# Substitutions in a minibinder against an amino-acid N-acetyltransferase

The binder covers a surface of loops, helix segments and strands on the amino-acid N-acetyltransferase from Methanosarcinales, where hydrophobic side chains lie among charged groups and exposed backbone. All structures and binding effects described here are predicted by computation, and none has been measured.

Target sequence: MTVNIRSAGTGDIPDIKSILSQYILETELVDDNIDRFVVAETGGRIVGCACLVSSMGVIELRSIAVLPGWKNNGIGRRLFETLMQMAKGMTDRIYVRTTAKDFFEKMGFEALDGSQKPVLWQDCADCDKLDVCMQVPMVLELR

Starting binder, 79 residues: QSEEELLEELKELYWEVLEEFPEEEREYVEYLMEHADPEAQEGFEEWLRDAFKVAKSEEELKEIFEDHIEEILSNANPD

Predicted complex (target, then binder):
Amino acid sequence: MTVNIRSAGTGDIPDIKSILSQYILETELVDDNIDRFVVAETGGRIVGCACLVSSMGVIELRSIAVLPGWKNNGIGRRLFETLMQMAKGMTDRIYVRTTAKDFFEKMGFEALDGSQKPVLWQDCADCDKLDVCMQVPMVLELR
Amino acid sequence: QSEEELLEELKELYWEVLEEFPEEEREYVEYLMEHADPEAQEGFEEWLRDAFKVAKSEEELKEIFEDHIEEILSNANPD
Repeated sequence: MTVNIRSAGTGDIPDIKSILSQYILETELVDDNIDRFVVAETGGRIVGCACLVSSMGVIELRSIAVLPGWKNNGIGRRLFETLMQMAKGMTDRIYVRTTAKDFFEKMGFEALDGSQKPVLWQDCADCDKLDVCMQVPMVLELR
Repeated sequence: QSEEELLEELKELYWEVLEEFPEEEREYVEYLMEHADPEAQEGFEEWLRDAFKVAKSEEELKEIFEDHIEEILSNANPD
């Protein structure tokens, strides 16, 4: 089955919002960040997406999602690899906050101590749920 | 069984899976579901049907639902 990974364009916005809507995610970031999205496409259908978001000097991989019928086909890895090439022109390191630690470790990310979350992200600095949050902060050094 | 009845059963199963998550995470996901706009509500229902079509067993369907919840939680950054 042939899946293509490519940079998103404005014509992809509806399809990206459809995937994010299926995961009950806010779609507001898509329009302003379309140039930082990558998509997985097969037969004209978008089956996965991911993007880079910048906030306060932190470049974070976000909105990674692959539809149920397409998981375990290496698509998440390919989306990441494409984003990594994009990120090399922007920063020396990228971050994630994830419950999918094993996936990102295979991609070369290293887990950070949970105490790093409020240091790196303002939303974590003010979060009452920090000690019960299952998201693991992780970092990948580019180069 | 009608498509409406199937959808109701899928939602019940999804909420059963969600109940196994810590209270604060469950409350956050419930909040998102309750405040989802119509497009997100329709998107979630489409997702449930797609998950049902690809799952080979109820156990696999529950795993798919767990993964969905975990992806929501990993994307739950205020912005």

The binder meets the target with its second, third and fourth helices and its C-terminal tail. Each step alters the parent, meaning the best design so far, and is judged against it.

## Step 1: A51E

What happens when A51, in the binder's third helix, becomes glutamate?

Computed binding goes down sharply. A51 only grazes target P68, and with glutamate the model cannot place the binder reliably. A larger, charged side chain probably fits poorly beside that nonpolar ring. The starting design remains the parent.

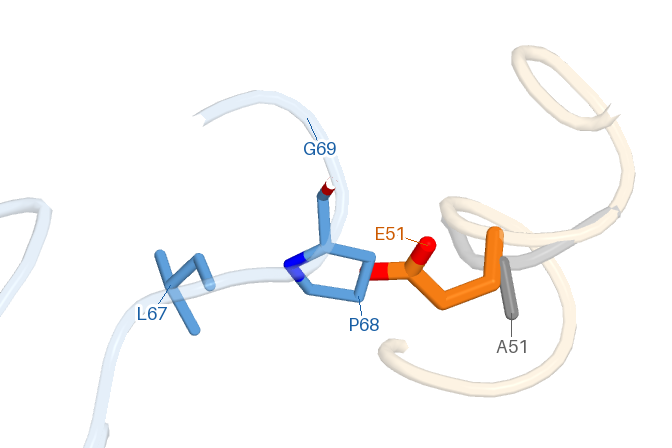
A51E near target L67, P68 and G69, with the variant overlaid on the parent's pose, the old side chain gray, the new one orange and target residues blue. Each close-up shows one of several predicted models, with close polar atoms joined by dashes; the discussion ignores those that don't recur across predictions.

## Step 2: L32G

How does the binder fare with glycine in place of L32 in its second helix?

It is less likely to bind, by the model, so leucine stays. L32 lightly touches target I24, while the variant has no dependable bound arrangement. Glycine removes hydrophobic surface and tends to loosen helices, and either effect could contribute.

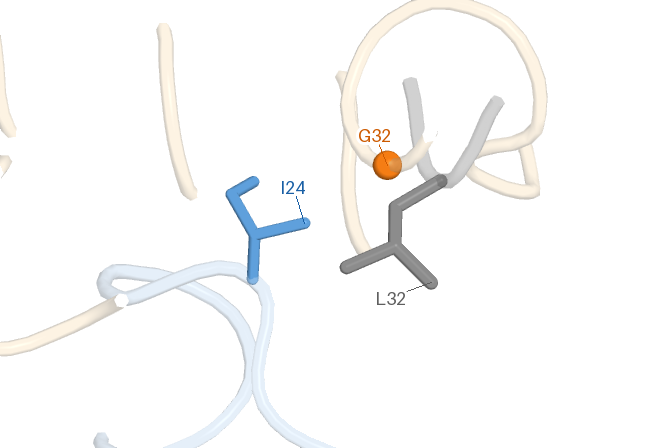
L32G beside target I24.

## Step 3: A40Q

What does glutamine do at position 40, in the binder's third helix?

Computed binding goes up by a wide margin. Alanine hardly reaches target S21 and I24, whereas glutamine rests against both and hydrogen-bonds to the backbone of target L25. Its length appears to bring the amide within reach of the target's main chain. A40Q is carried forward.

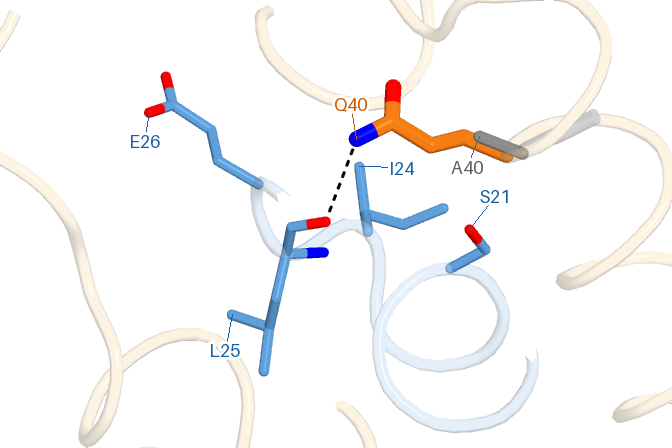
A40Q with target S21, I24, L25 and E26.

## Step 4: E24K

What follows from E24K, a charge reversal in the binder's second helix?

Computed binding stays about level, and the parent is retained. The glutamate lies against target V132, and the lysine against target M134 instead. Binder E71 also gains a hydrogen bond to the backbone of target V66. The sign of the charge seems to matter little here.

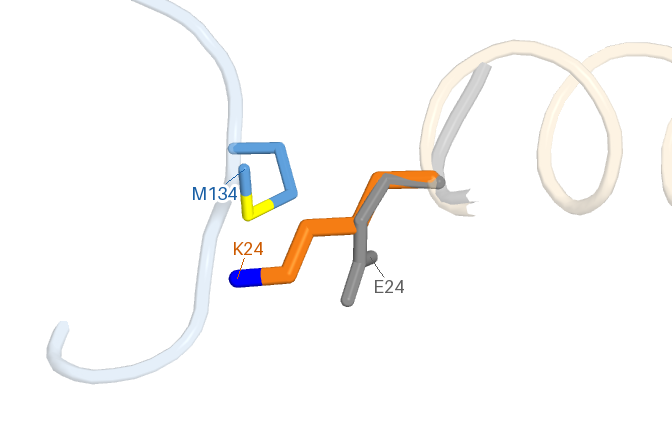
E24K near target M134, with the parent overlaid on the variant's pose.

## Step 5: Y31A

How does trimming Y31 to alanine, also in the binder's second helix, affect the prediction?

The design becomes more likely to bind, by the model. Neither side chain has a persistent target contact, although binder S74 gains a hydrogen bond to target T98. Any effect is presumably indirect, as local contacts do not explain it. The parent now carries Y31A and A40Q.

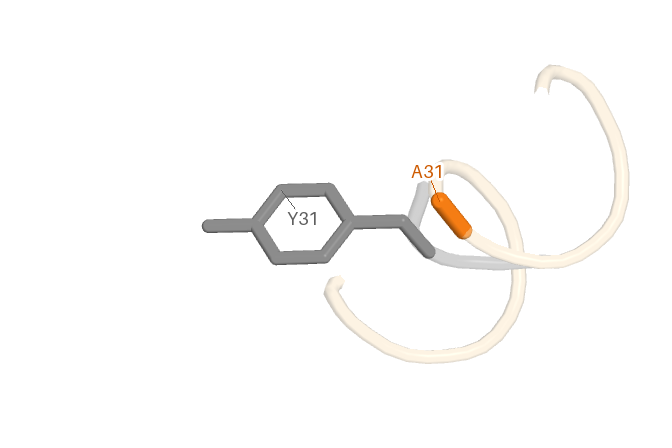
Y31A, with no target residue near enough to show.

## Step 6: N77F

What if N77 in the binder's tail becomes phenylalanine?

Computed binding goes down, and asparagine is kept. In this parent N77 has no lasting partner, while the new ring settles against target L25 and R62. However, binder S74 loses its hydrogen bonds to target T98 and the T99 backbone, suggesting that accommodating the ring disturbs the neighboring tail.

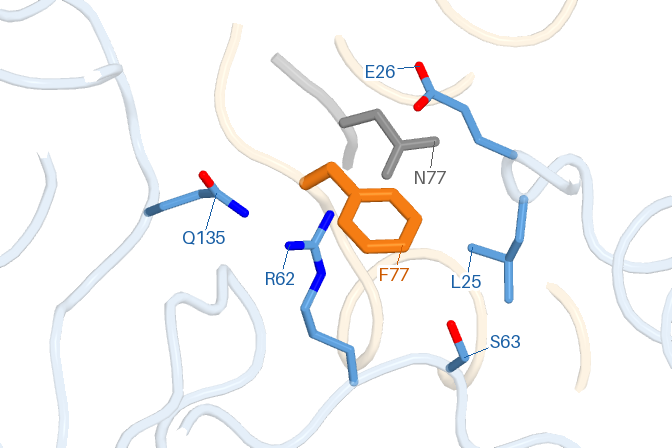
N77F among target L25, E26, R62, S63 and Q135.

## Step 7: W47V

How does valine compare with tryptophan at position 47, in the binder's third helix?

The variant is far less likely to bind, by the model, and is set aside. W47 spans target Q22, Y23 and P68 and hydrogen-bonds to Y23, but valine reaches only Q22. Binder F44 also loses target I24, and binder V54 loses target P68 and G69. The broad indole seems to seat this helix across two target loops.

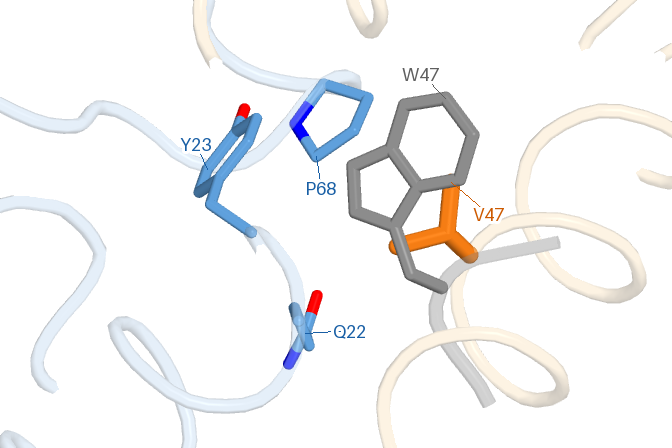
W47V with target Q22, Y23 and P68.

## Step 8: L73I

What comes of exchanging L73, at the end of the binder's fourth helix, for its isomer isoleucine?

Computed binding goes down, so leucine remains. The backbone hydrogen bond to target Q135 survives and isoleucine adds contact with target T99, but binder S74 loses its bond to the T99 backbone. Branching closer to the main chain may nudge the start of the tail out of position.

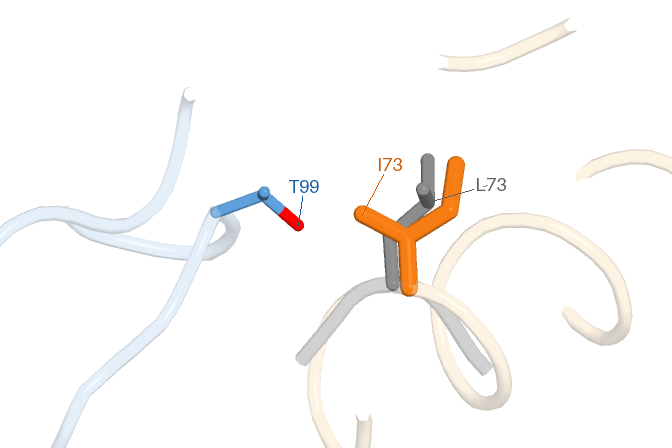
L73I beside target T99.

## Step 9: W47F

What happens with another aromatic residue, phenylalanine, in place of binder W47?

Computed binding goes down, though less than with valine, and tryptophan stays. Phenylalanine still meets target Q22 and P68 but loses both packing and hydrogen bonding with target Y23. Together, the two substitutions suggest that a ring does part of the job, while tryptophan's extra breadth and indole NH supply the rest.

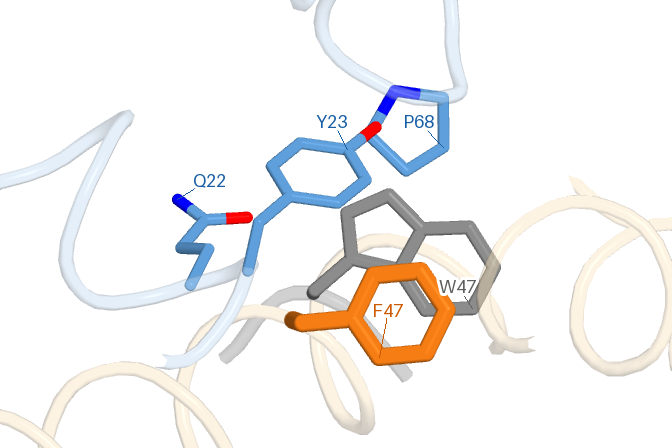
W47F with target Q22, Y23 and P68.

## Step 10: W47F and A76G

How does the binder respond when W47F is paired with A76G in its tail?

It is much less likely to bind, by the model, and neither substitution is kept. F47 again misses target Y23. The G76 backbone bonds to target Q135, but the binder shifts, parting its E25 from target M134 and its V54 from target P68. Since W47F alone costs less, A76G appears to add harm in this setting, perhaps by making the tail more flexible.

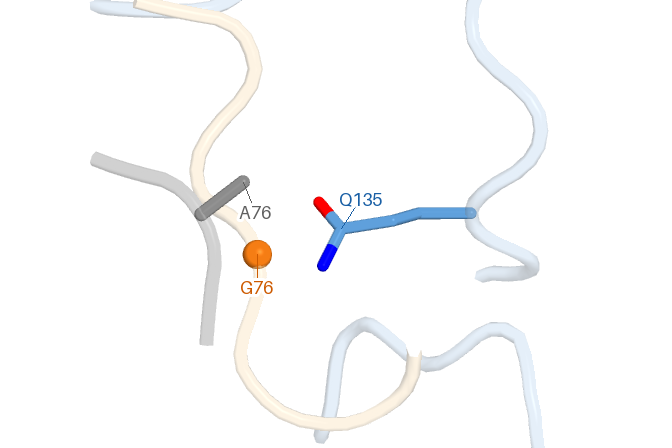
A76G near target Q135.

## Step 11: M33P and A36I

What is the effect of M33P in the binder's second helix together with A36I in the following loop?

Computed binding goes down steeply, leaving the parent unchanged. I36 sits more fully against target I24 than alanine does, but proline gives up methionine's contact with that residue, and binder Q40 loses it too. Proline lacks a backbone NH and may distort the helix, though neither substitution is tested alone.

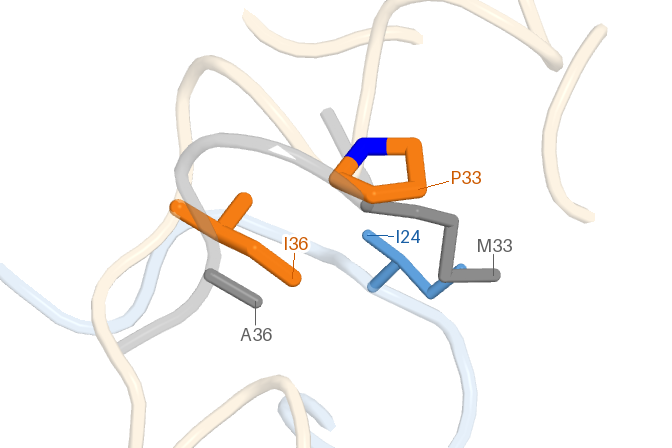
M33P and A36I around target I24.

## Step 12: Q40N

What happens when binder Q40 becomes asparagine, an amide one methylene shorter?

The model finds the variant far less likely to bind, so glutamine is retained. Asparagine keeps contact with target I24 but loses target S21 and the hydrogen bond to the target's L25 backbone. As with alanine, the likely shortcoming is reach.

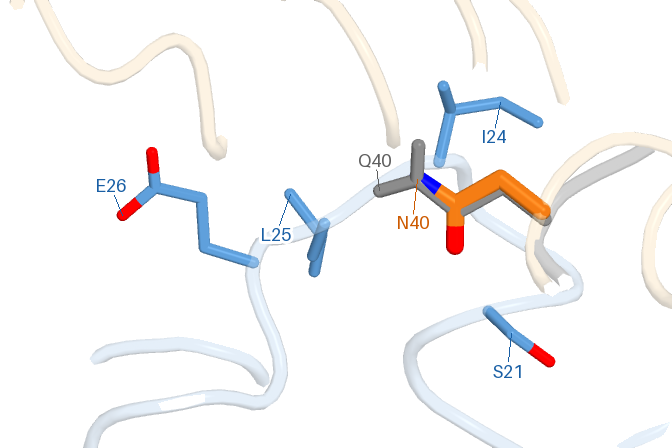
Q40N with target S21, I24, L25 and E26.

## Step 13: H68N

How does asparagine fare in place of H68, in the binder's fourth helix?

Computed binding goes down a long way, and histidine stays. H68 lies against target Y23 and hydrogen-bonds to the backbone of target Q22, whereas the variant cannot be positioned with confidence. Asparagine can form hydrogen bonds too, but probably cannot reproduce the ring's packing and geometry.

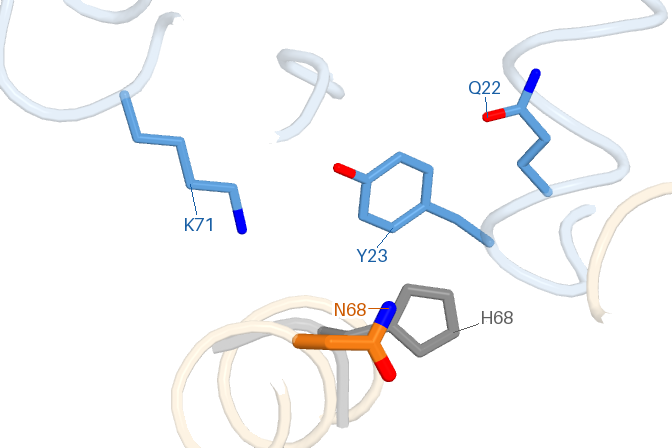
H68N near target Q22, Y23 and K71.

## Step 14: E24D

What does aspartate do at position 24 of the binder's second helix?

It makes the design less likely to bind, by the model, and is not adopted. E24 has no consistent contact in this parent. D24 meets target M134, but binder E25 loses that contact, and binder S74 loses its bonds to target T98 and T99. Given that lysine is tolerated in an earlier parent, aspartate's shortness or lower helix propensity is a likelier cause than charge.

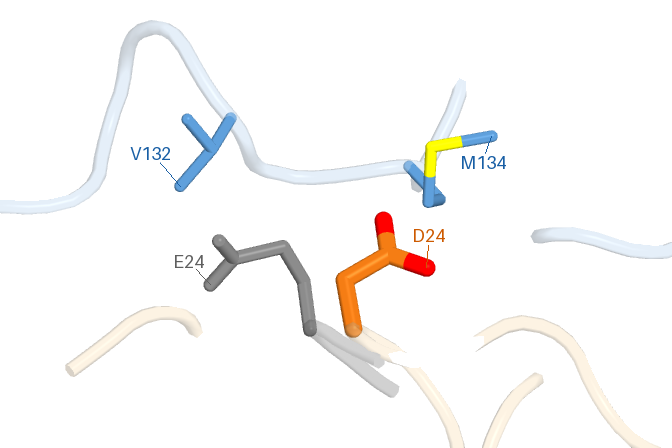
E24D near target V132 and M134.

## Step 15: E19A and D79N

What results from removing two acidic side chains, through E19A in the binder's first helix and D79N at its C terminus?

Computed binding goes up, and both substitutions join the parent. Binder position 19 has no regular target contact either way. Unlike the unengaged aspartate, N79 rests on target V66 and hydrogen-bonds to target K71. Binder D67 also meets K71, and binder N75 takes over from L73 in bonding to target Q135, although contacts with target S21 and G69 lapse. N79 offers a plausible explanation, but the two effects cannot be separated.

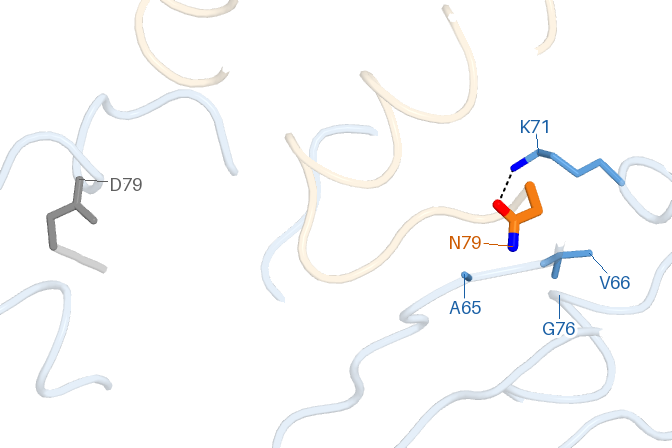
D79N with target A65, V66, K71 and G76, the previous parent overlaid on the variant's pose.

## Step 16: L73I and P78G

How does L73I in the binder's fourth helix play out alongside P78G in its tail?

The pair is far less likely to bind, by the model, and is dropped. P78 nestles against target A100 and F103, contacts that glycine lacks. L73 skims target T99 and Q135, and I73 only T99. Binder N75 finds new partners but loses its bond to target E60, while binder S74 leaves target T99. Losing proline's rigid ring may unsettle the tail, but L73I, unfavorable in an earlier parent, may share the blame.

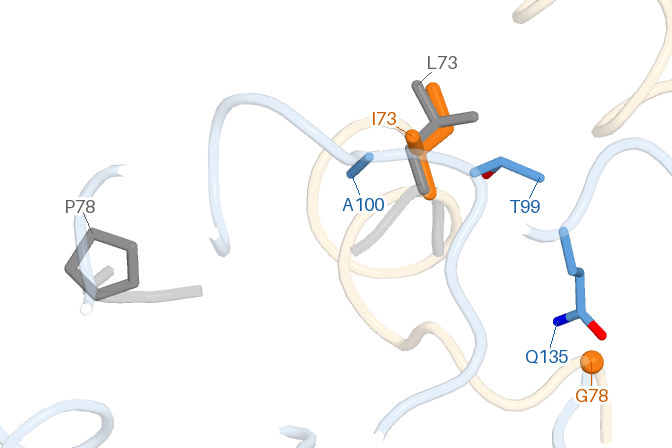
L73I and P78G near target T99, A100 and Q135, with the parent overlaid on the variant's pose.

## Step 17: D67T and N79F

What happens with D67T in the binder's fourth helix and N79F at the tip of its tail?

Computed binding goes down heavily, so the parent stands. Threonine only brushes target K71, against which D67 sits. F79 gives up asparagine's contacts with target V66 and K71 for a faint touch on target D123. The binder shifts, and its N75 loses the bond to target E60. Weaker polar pairing around the lysine may be responsible, with each substitution's share unknown.

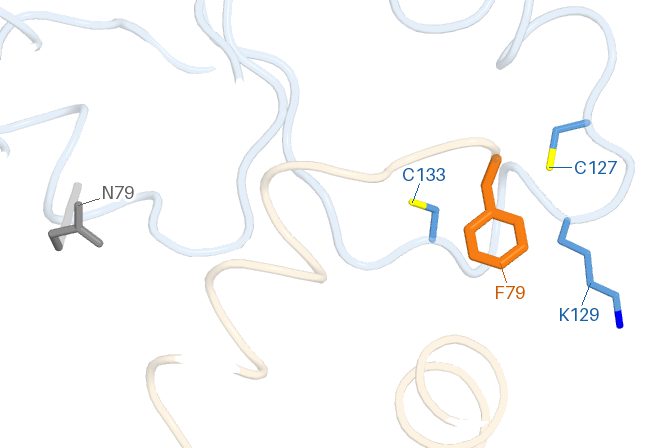
N79F near target C127, K129 and C133, with the parent overlaid on the variant's pose.

## The resulting design

The best design comes from step 15 and carries E19A, Y31A, A40Q and D79N. By the model, it is far more likely to bind than the starting binder, and its interface is predicted with confidence.

Final sequence: QSEEELLEELKELYWEVLAEFPEEEREYVEALMEHADPEQQEGFEEWLRDAFKVAKSEEELKEIFEDHIEEILSNANPN

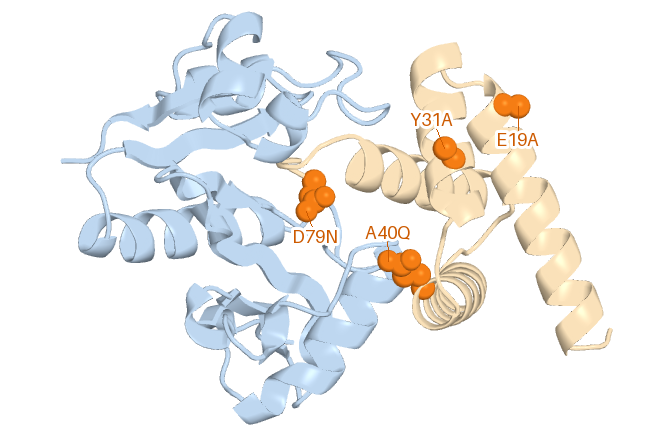
The final complex, with the target pale blue, the binder pale orange and the side chains changed by E19A, Y31A, A40Q and D79N as orange spheres.

## What this target wants from a binder

The predictions favor a close fit around target Q22 to L25. Binder position 47 does best with tryptophan, bridging target Q22 and Y23 to P68. Position 68 favors histidine, which combines ring packing with a hydrogen bond, and position 40 favors glutamine, long enough to reach the target's L25 backbone. The binder's hydrophobic L32, M33 and F44 surround target I24.

In the favored tail, binder S74 and N75 supply hydrogen bonds, the small A76 fits against target F80, V96 and F104, and P78 covers target A100 and F103. Target K71 is met by acidic or polar partners: binder D67, N79 and the salt-bridging E71. The best design also has alanine at binder positions 19 and 31, neither in steady contact with the target.

The predictions argue against shrinking binder residues 40, 47 or 68, and against glutamate at 51, aspartate at 24, isoleucine at 73 or phenylalanine at 77. Every variant that introduces glycine or a helical proline also fares worse, though most carry a second substitution. A new contact is favored only insofar as the interface as a whole benefits, so check what the neighboring residues lose.